A phenylalanine on a helix of Gp86, from Bifidobacterium, offers its aromatic ring amid a patch of valines, methionines and prolines. This patch is the target of an 81-residue helical minibinder.

Target sequence: MSNPPKQKGTKFETATVRYLRWAVQDERIDRMALHGTNDTGDITGVLFWGHKVCVECKDTKKPDYAAHYSELTDEMSHLDTEYGVLIQHRKGLGLEHMDGQMVIMTRSMLDRFTAPFATSPVPEVVQMMAEPLNVKGPQLVWIPLRLFAFLLNDLLPLGPDENGEV

Starting binder: RRERERARARMDRDGDDFQEEIVRLLEEFIEEVKEKKEDSKGDDDEEAEIILQQLKILFKILRDVRDENLDDRDFDEEDDD

This is the structural model for those sequences.
């Protein structure tokens, strides 16, 4: 059943919330309450080493990554956080394949998400796995949502499907 | 057309070479961690085993997400004028 364009973005937000709740086993992750604007991002309750992560979801066929990133930085300022990402619905990849959705940030931001793990080779490998976006303006890269969730989960196996561990 | 397909494969060589470099990097790190584990006389180094687990998860993510979920690795259409 097709939805209005605004409801289409809501479905992607809901799928993202569900994925992250499963991935890091945290039911506090939820859609952000609306106040007429997206002042602080689309998803609340995402933490990285105790820091709030500003998350903006986009479900567009022709994304304007530079404009979306500028919006994200404003929302990060309002949320008072140094951590933020865009999560973009990837062309040709349905919502049942959330593992592969695009998580977009600057390389500098990816450095922040890998900094706590500096005593291992993981940060270097993650930086090399990040794929550049071919955009004019900010130097953006993307990683798969499963990799981002791995970072959020302190490099532990994701949800029961990955290992079934508790 | 065959000529164009070969030219496209060569133009995408940086992406394929980049993937191969990541695989080699992972293999080098895995071997380095195995050497540390050997120097610590078997199972004394739990840090090495944790790092090996993390590297295996990264390798699985690299393979599963890129190879099985989507063939479209390039978003030139988003920037094309």
């Amino acid at each position: 059943m097709s939805n209005p364009p605004k409801q289409k973005g809501t479905k992607f937000e809901t799928a993202t919330v569900r994925y992250l709740r499963w991935a890091v086993q945290d039911e506090r992750i939820d859609r952000m309450a609306l106040h007429g604007t997206n002042d602080t991002g689309d998803i609340t309750g995402v933490l990285f080493w105790g820091h709030k992560v500003c998350v903006e979801c986009k479900d567009t066929k022709k994304p304007d990554y530079a404009a979306h990133y500028s919006e994200l930085t404003d929302e990060m300022s309002h949320l008072d956080t140094e951590y933020g990402v865009l999560i973009q619905h990837r062309k040709g990849l349905g919502l049942e394949h959330m593992d592969g959705q695009m998580v977009i940030m600057t390389r500098s931001m990816l450095d922040r998400f890998t900094a706590p793990f500096a005593t291992s080779p993981v940060p270097e490998v993650v930086q090399m796995m990040a794929e550049p976006l071919n955009v004019k303006g900010p130097q953006l890269v993307w990683i798969p949502l499963r990799l981002f969730a791995f970072l959020l989960n302190d490099l532990l196996p994701l949800g029961p499907d990955e290992n079934g561990e508790v | 057309r065959r000529e164009r397909e070969r030219a496209r494969a060569r133009m995408d060589r940086d992406g394929d070479d980049f993937q191969e470099e990541i695989v080699r990097l992972l293999e080098e790190f895995i071997e380095e961690v195995k050497e540390k584990k050997e120097d610590s006389k078997g199972d004394d180094d739990e840090e090495a085993e944790i790092i090996l687990q993390q590297l295996k998860i990264l390798f699985k993510i690299l393979r599963d997400v890129r190879d099985e979920n989507l063939d479209d690795r390039d978003f030139d259409e988003e920037d094309d004028d």

Initially, the binder's second helix lies along target Pro121, Val125, Met128 and Met129, while its third covers that ring, Phe150, and reaches target Arg146. All structures and outcomes here come from computed predictions of the interface, with no experimental confirmation. Substitutions are always in the binder, and each variant is compared with the template, the best design so far.

Problem: What follows from Ile22Phe + Leu55Trp + Leu62Val + Asp79Tyr?

Solution: A large predicted loss, with no reliable placement of the binder. In the template, Ile22 and Leu62 touch target Met129, Leu55 touches target Pro121, and loop residue Asp79 has no steady partner. Resizing these nonpolar contacts together may spoil the fit.

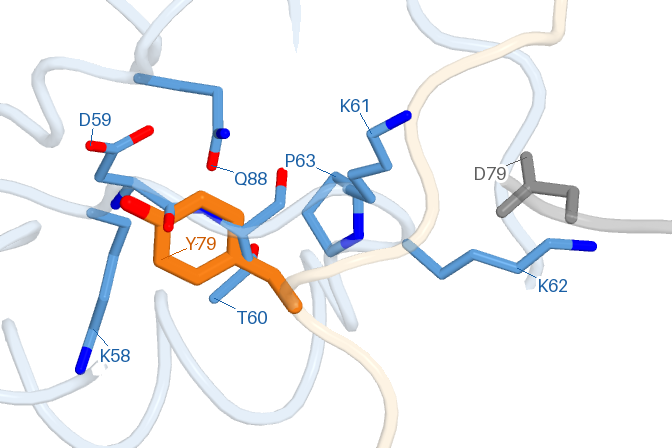
Asp79Tyr is overlaid on the template's pose near target Lys58, Lys61 and Lys62, with the old side chain gray, the new orange and target residues blue. Dashes in these pictures mark polar contacts in a single prediction; some don't hold up in repeat predictions, and the text doesn't count them.

Problem: How does Phe18Lys + Leu25Val, on the second helix, fare?

Solution: It ranks far higher and becomes the template. Phe18 only grazes the target, whereas Lys18 hydrogen-bonds to the backbone of target Met128 and Ala130 and forms a salt bridge with Glu131. Val25 keeps the contact with target Met128 as the binder shifts. The lysine's polar bonds are the likelier cause, though neither substitution is tested alone.

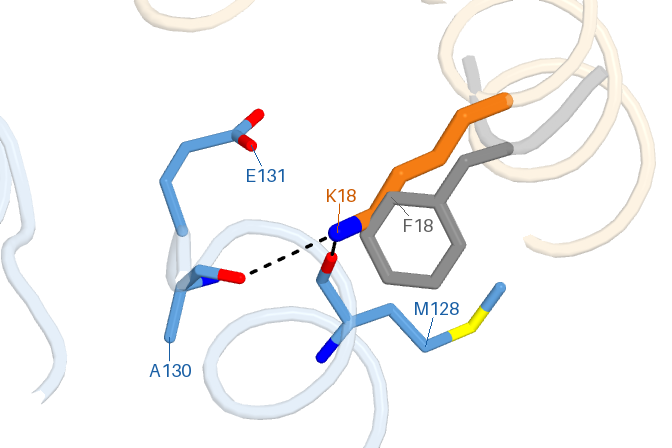
Phe18Lys appears beside target Met128, Ala130 and Glu131.

Problem: What about Ile22Arg + Phe29Val + Leu58Glu + Lys60Gln?

Solution: This is predicted to impair binding severely, and no dependable pose emerges. The template's Leu58 rests against target Val122, Val125 and Phe150, and its Ile22 against target Met128 and Met129. Burying charges on such oily surfaces is probably costly.

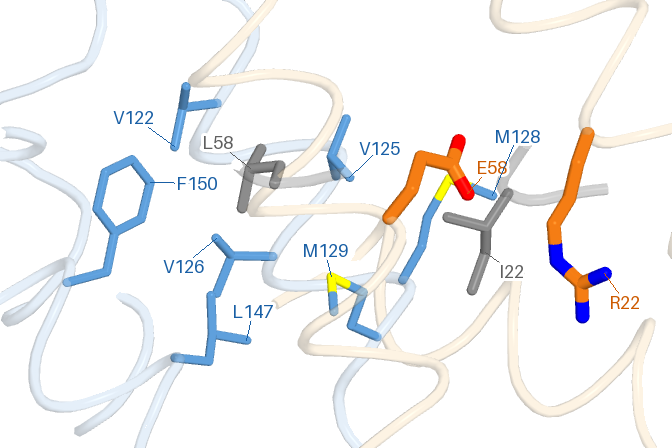
Leu58Glu and Ile22Arg are overlaid on the template's pose near target Val125, Met129 and Phe150.

Problem: Where does Leu55Gln + Lys56Arg + Ile57Leu + Asp81Gly rank?

Solution: Far lower, with its placement uncertain. Polar glutamine may cover target Pro121 poorly, and leucine may not reproduce the fit of Ile57 on target Phe150 and Pro157. The template's salt bridge from Lys56 to target Glu165 could also be disturbed.

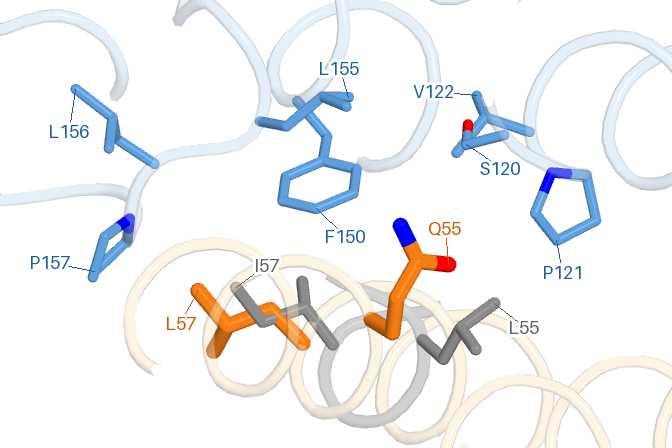
Ile57Leu and Leu55Gln are shown with target Pro121, Phe150 and Pro157.

Problem: What does Ile61Leu + Asp64Phe + Val65Ile do on the third helix?

Solution: It is predicted to diminish binding greatly. Leu61 keeps the same partners, Ile65 adds target Met129, and Phe64 trades a salt bridge with target Arg146 for packing. The binder shifts, however, and its Phe29 leaves target Glu124 and Val125. Extra bulk on one helix may unseat the other.

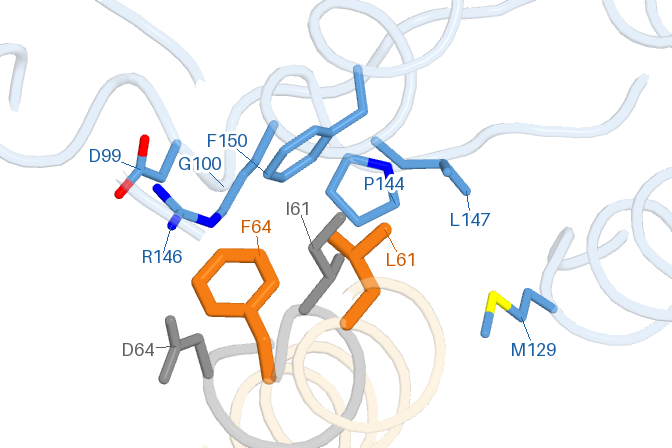
Ile61Leu and Asp64Phe appear with target Asp99, Arg146 and Phe150.

Problem: Does Ile51Phe + Ile57Val help or hurt?

Solution: The variant is far inferior by the score and cannot be placed reliably. A ring may crowd target Pro121, where Ile51 sits, while the shorter valine may cover less of target Phe150 and Pro157.

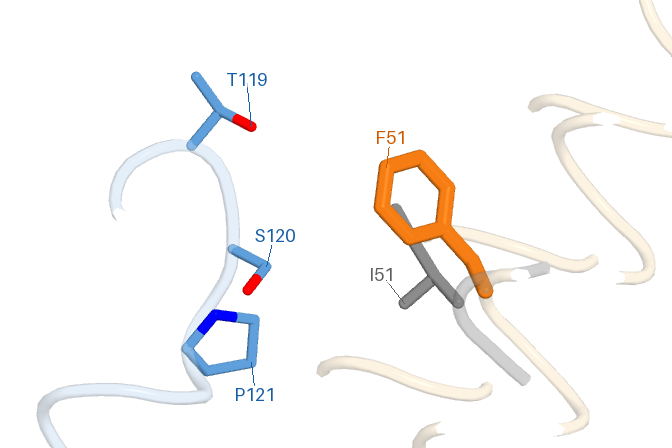
Ile51Phe is drawn beside target Thr119, Ser120 and Pro121.

Problem: What comes of Gly15Pro + Phe29Met + Leu62Thr + Asp71Ile?

Solution: A predicted gain, and a new template. Asp71 has no steady partner, but Ile71 reaches target Leu93, plausibly extending the nonpolar interface. Binder Glu68 also settles against that region. Met29 retains target Pro121, Glu124 and Val125, Thr62 only brushes target Met129, and Pro15 makes no lasting contact. Their separate contributions are unknown.

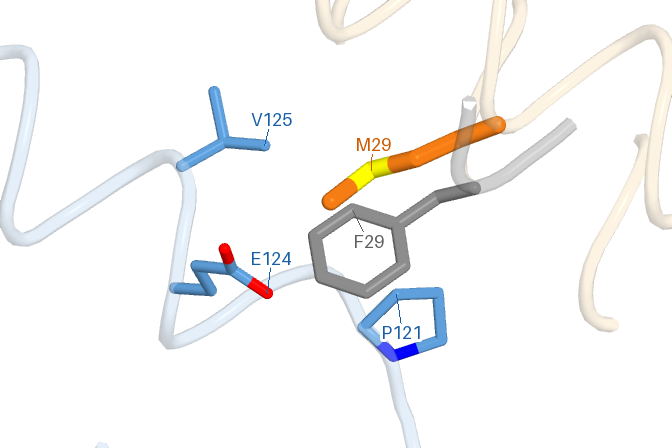
Phe29Met is shown with target Pro121, Glu124 and Val125.

Problem: How does Arg6Lys + Ile22Leu + Leu58Ala compare?

Solution: It ranks much lower. Leu22 still meets both target methionines, and position 6 has no steady contact either way. Ala58, however, scarcely reaches target Val125 and Phe150, suggesting a gap in the middle of the interface. Binder Met29 also loses target Pro121.

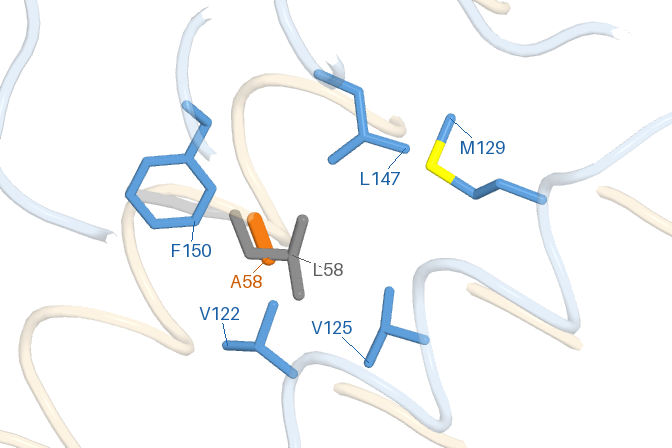
Leu58Ala appears among target Val122, Val125 and Phe150.

Problem: What happens with Val25Phe + Gln54Met + Ile61Val + Asn69Tyr?

Solution: Predicted binding diminishes sharply, leaving no trustworthy pose. In the template, Gln54 hydrogen-bonds to target Ser120 and Asn69 to target Arg90. Disrupting those bonds could contribute, as could resizing the side chains on target Met128 and Phe150.

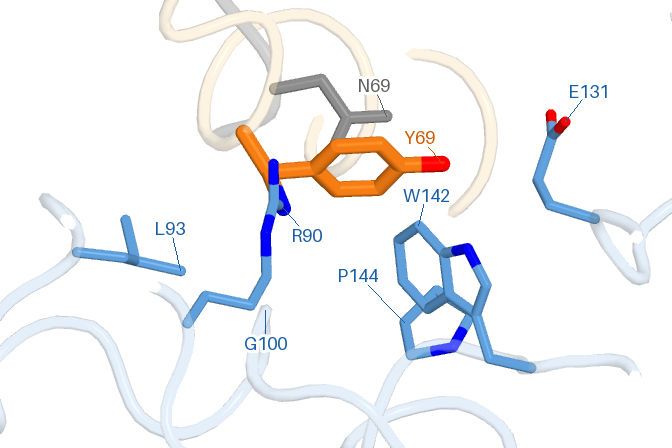
Asn69Tyr is drawn with target Arg90, Leu93 and Trp142.

Problem: And Leu55Phe + Leu58Ser + Glu68Arg?

Solution: The predicted loss is large and the pose unresolved. Small, polar serine seems a poor replacement for Leu58 against the target's valines and Phe150. Arg68 might complement target Asp99, but its effect cannot be separated here.

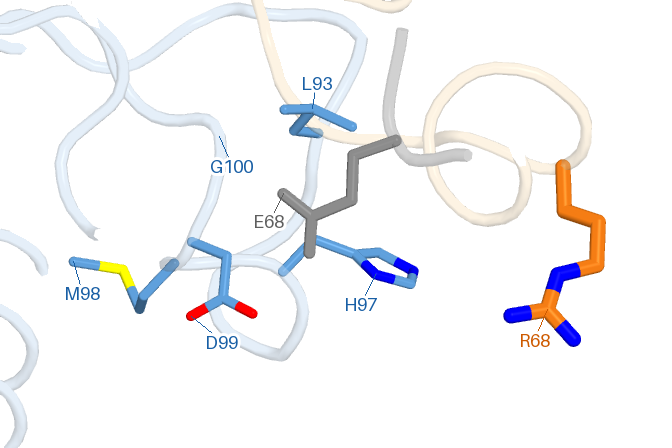
Glu68Arg is overlaid on the template's pose near target Leu93, His97 and Asp99.

Problem: What is the effect of Glu68Asp + Ile71Leu?

Solution: The rank is about the same, so the template stays. The shorter Asp68 keeps target Leu93 but gives up His97, Gly100 and the like-charged Asp99. Leu71 touches both Leu93 and His97 on the target, so the changes may offset one another.

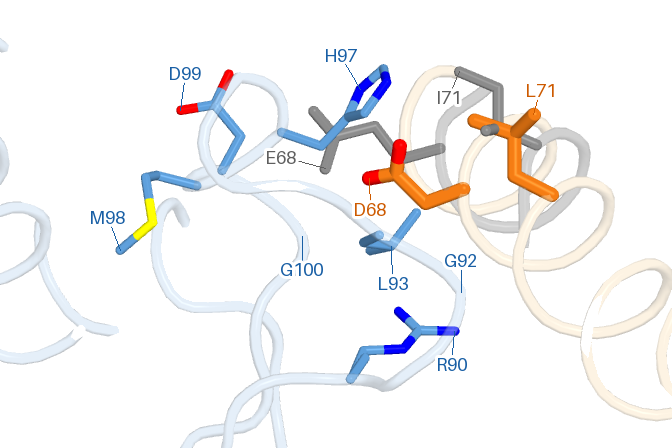
Glu68Asp and Ile71Leu appear beside target Leu93, His97 and Asp99.

Problem: Which way does Leu26Ser + Ile71Val move the ranking?

Solution: Far lower. Ser26 nearly loses the contact that leucine makes with target Val125, and Val71 no longer holds target Leu93. Binder Asp72 also loses its hydrogen bond to the backbone of target Gly92. Both substituted positions may need a longer nonpolar side chain.

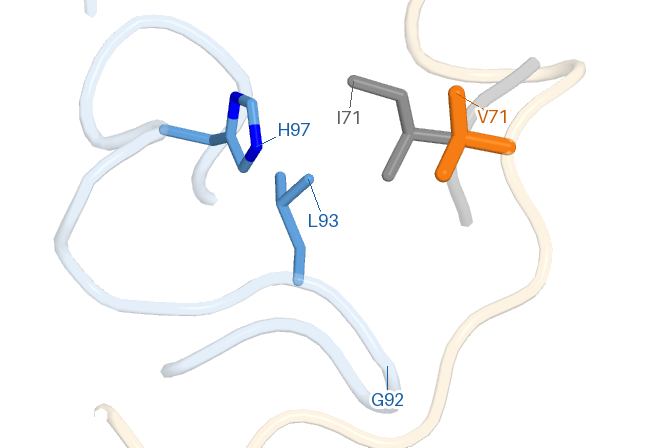
Ile71Val is shown with target Gly92, Leu93 and His97.

Problem: How does Gln53Val + Leu58Phe + Asn69Gln + Phe75Gln perform?

Solution: It is predicted to impair binding heavily, with no convincing placement. Phenylalanine may overfill the space that Leu58 occupies beside target Phe150. The variant also alters Asn69, the partner of target Arg90, and removes the ring lying on target Lys91 and Gly92, so the cause is uncertain.

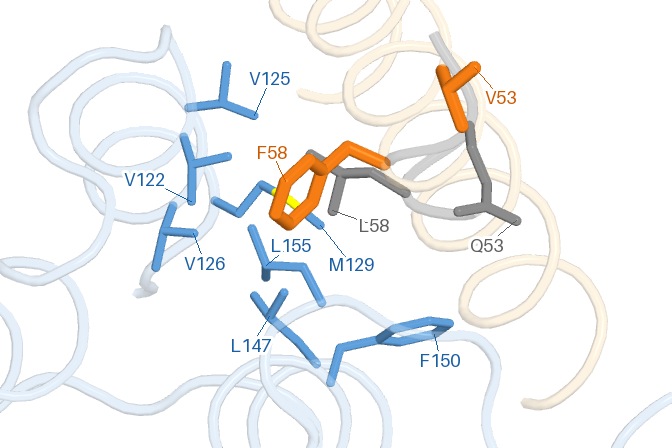
Leu58Phe and Gln53Val appear with target Val125, Phe150 and Leu155.

Problem: What results from Ile51Arg + Val65Ala + Glu68Lys + Phe75Met?

Solution: Essentially a tie, and the template is kept. Lys68 forms a salt bridge with target Asp99, and Arg51 hydrogen-bonds to the backbone of target Thr119. Meanwhile, Ala65 hardly reaches target Pro144, Met75 misses target Lys91, and Gln54 loses its bond to target Ser120. New and lost contacts appear to cancel.

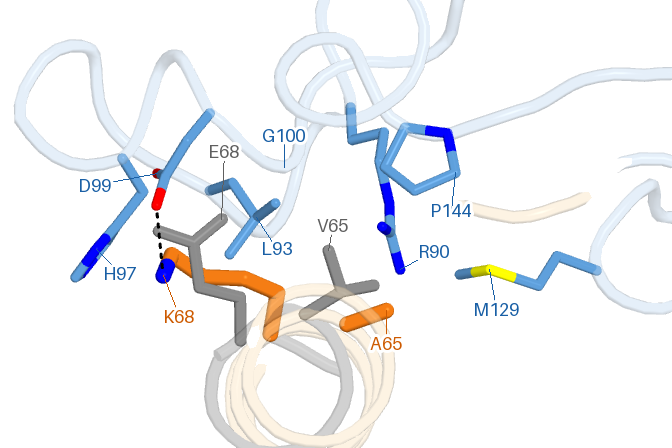
Glu68Lys and Val65Ala are drawn with target Asp99, Met129 and Pro144.

Problem: Where does Ala9Phe + Asp64Ile + Glu68Asn stand?

Solution: It is predicted to improve binding and becomes the template. Both outgoing acids lie near target Asp99, so neutral replacements plausibly ease repulsion. Ile64 rests against target Asp99 and Arg146, while Asn68 preserves the hydrogen bond to the backbone of target Gly100. Phe9 finds no steady partner.

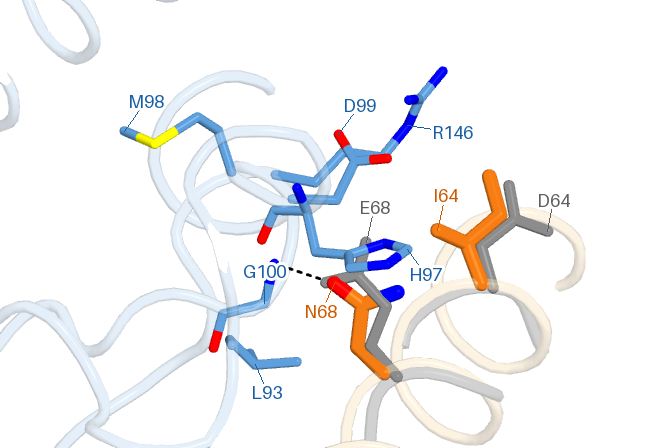
Glu68Asn and Asp64Ile are shown with target Asp99, Gly100 and Arg146.

Problem: What does Lys18Arg + Leu26Val + Gln53Arg + Asn69Phe bring?

Solution: A large predicted loss. Arg18 keeps the lysine's polar bonds but approaches the like-charged target Arg107. Val26 only skims target Val125, Phe69 forfeits the hydrogen bond to target Arg90, and Arg53 has no steady contact. The binder also shifts, so several effects may add up.

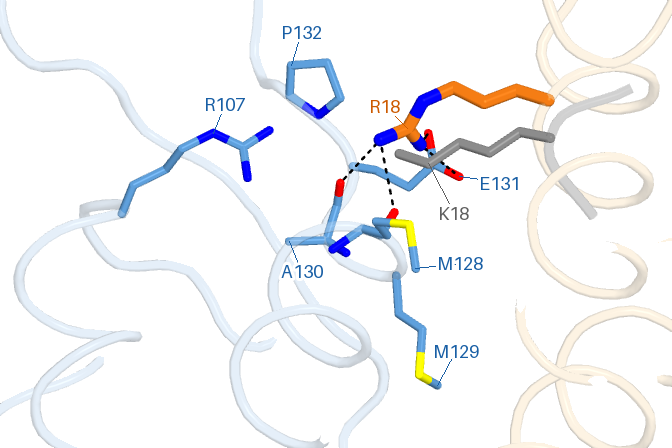
Lys18Arg appears with target Arg107, Met128, Ala130 and Glu131.

The best design ranks far higher than the start and carries Ala9Phe + Gly15Pro + Phe18Lys + Leu25Val + Phe29Met + Leu62Thr + Asp64Ile + Glu68Asn + Asp71Ile.

Final binder: RRERERARFRMDRDPDDKQEEIVRVLEEMIEEVKEKKEDSKGDDDEEAEIILQQLKILFKITRIVRDNNLIDRDFDEEDDD

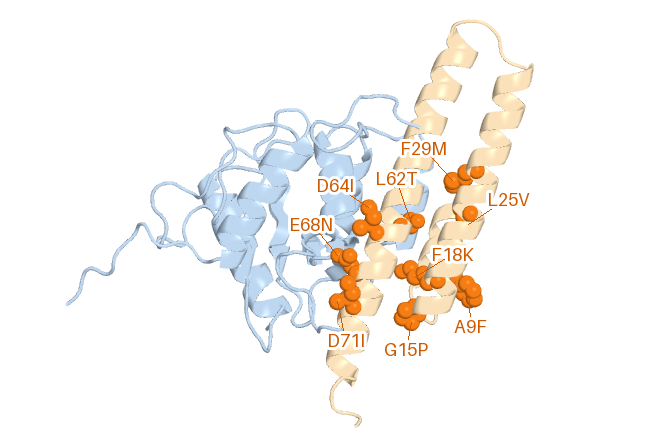
The final complex shows the target in pale blue, the binder in pale orange and the substituted side chains as orange spheres.

The predictions favor a closely fitted aliphatic core: binder Leu58 on target Val122, Val125 and Phe150, flanked by binder Ile57 and Ile61. Around it, Leu55 covers target Pro121, Leu26 meets target Val125, and Ile22 spans target Met128 and Met129.

At the edges, they favor Lys18 bonding to target Glu131 and the nearby backbone, neutral Ile64 and Asn68 near target Asp99, and isoleucine or leucine at position 71 on target Leu93. Binder amides Gln54 and Asn69 supply hydrogen bonds to target Ser120 and Arg90.

Because every variant combines substitutions, rules for single positions remain inferences. Still, the predictions argue against shrinking, enlarging or charging binder position 58, shortening 26, placing aromatic rings at 55, or crowding acids around target Asp99.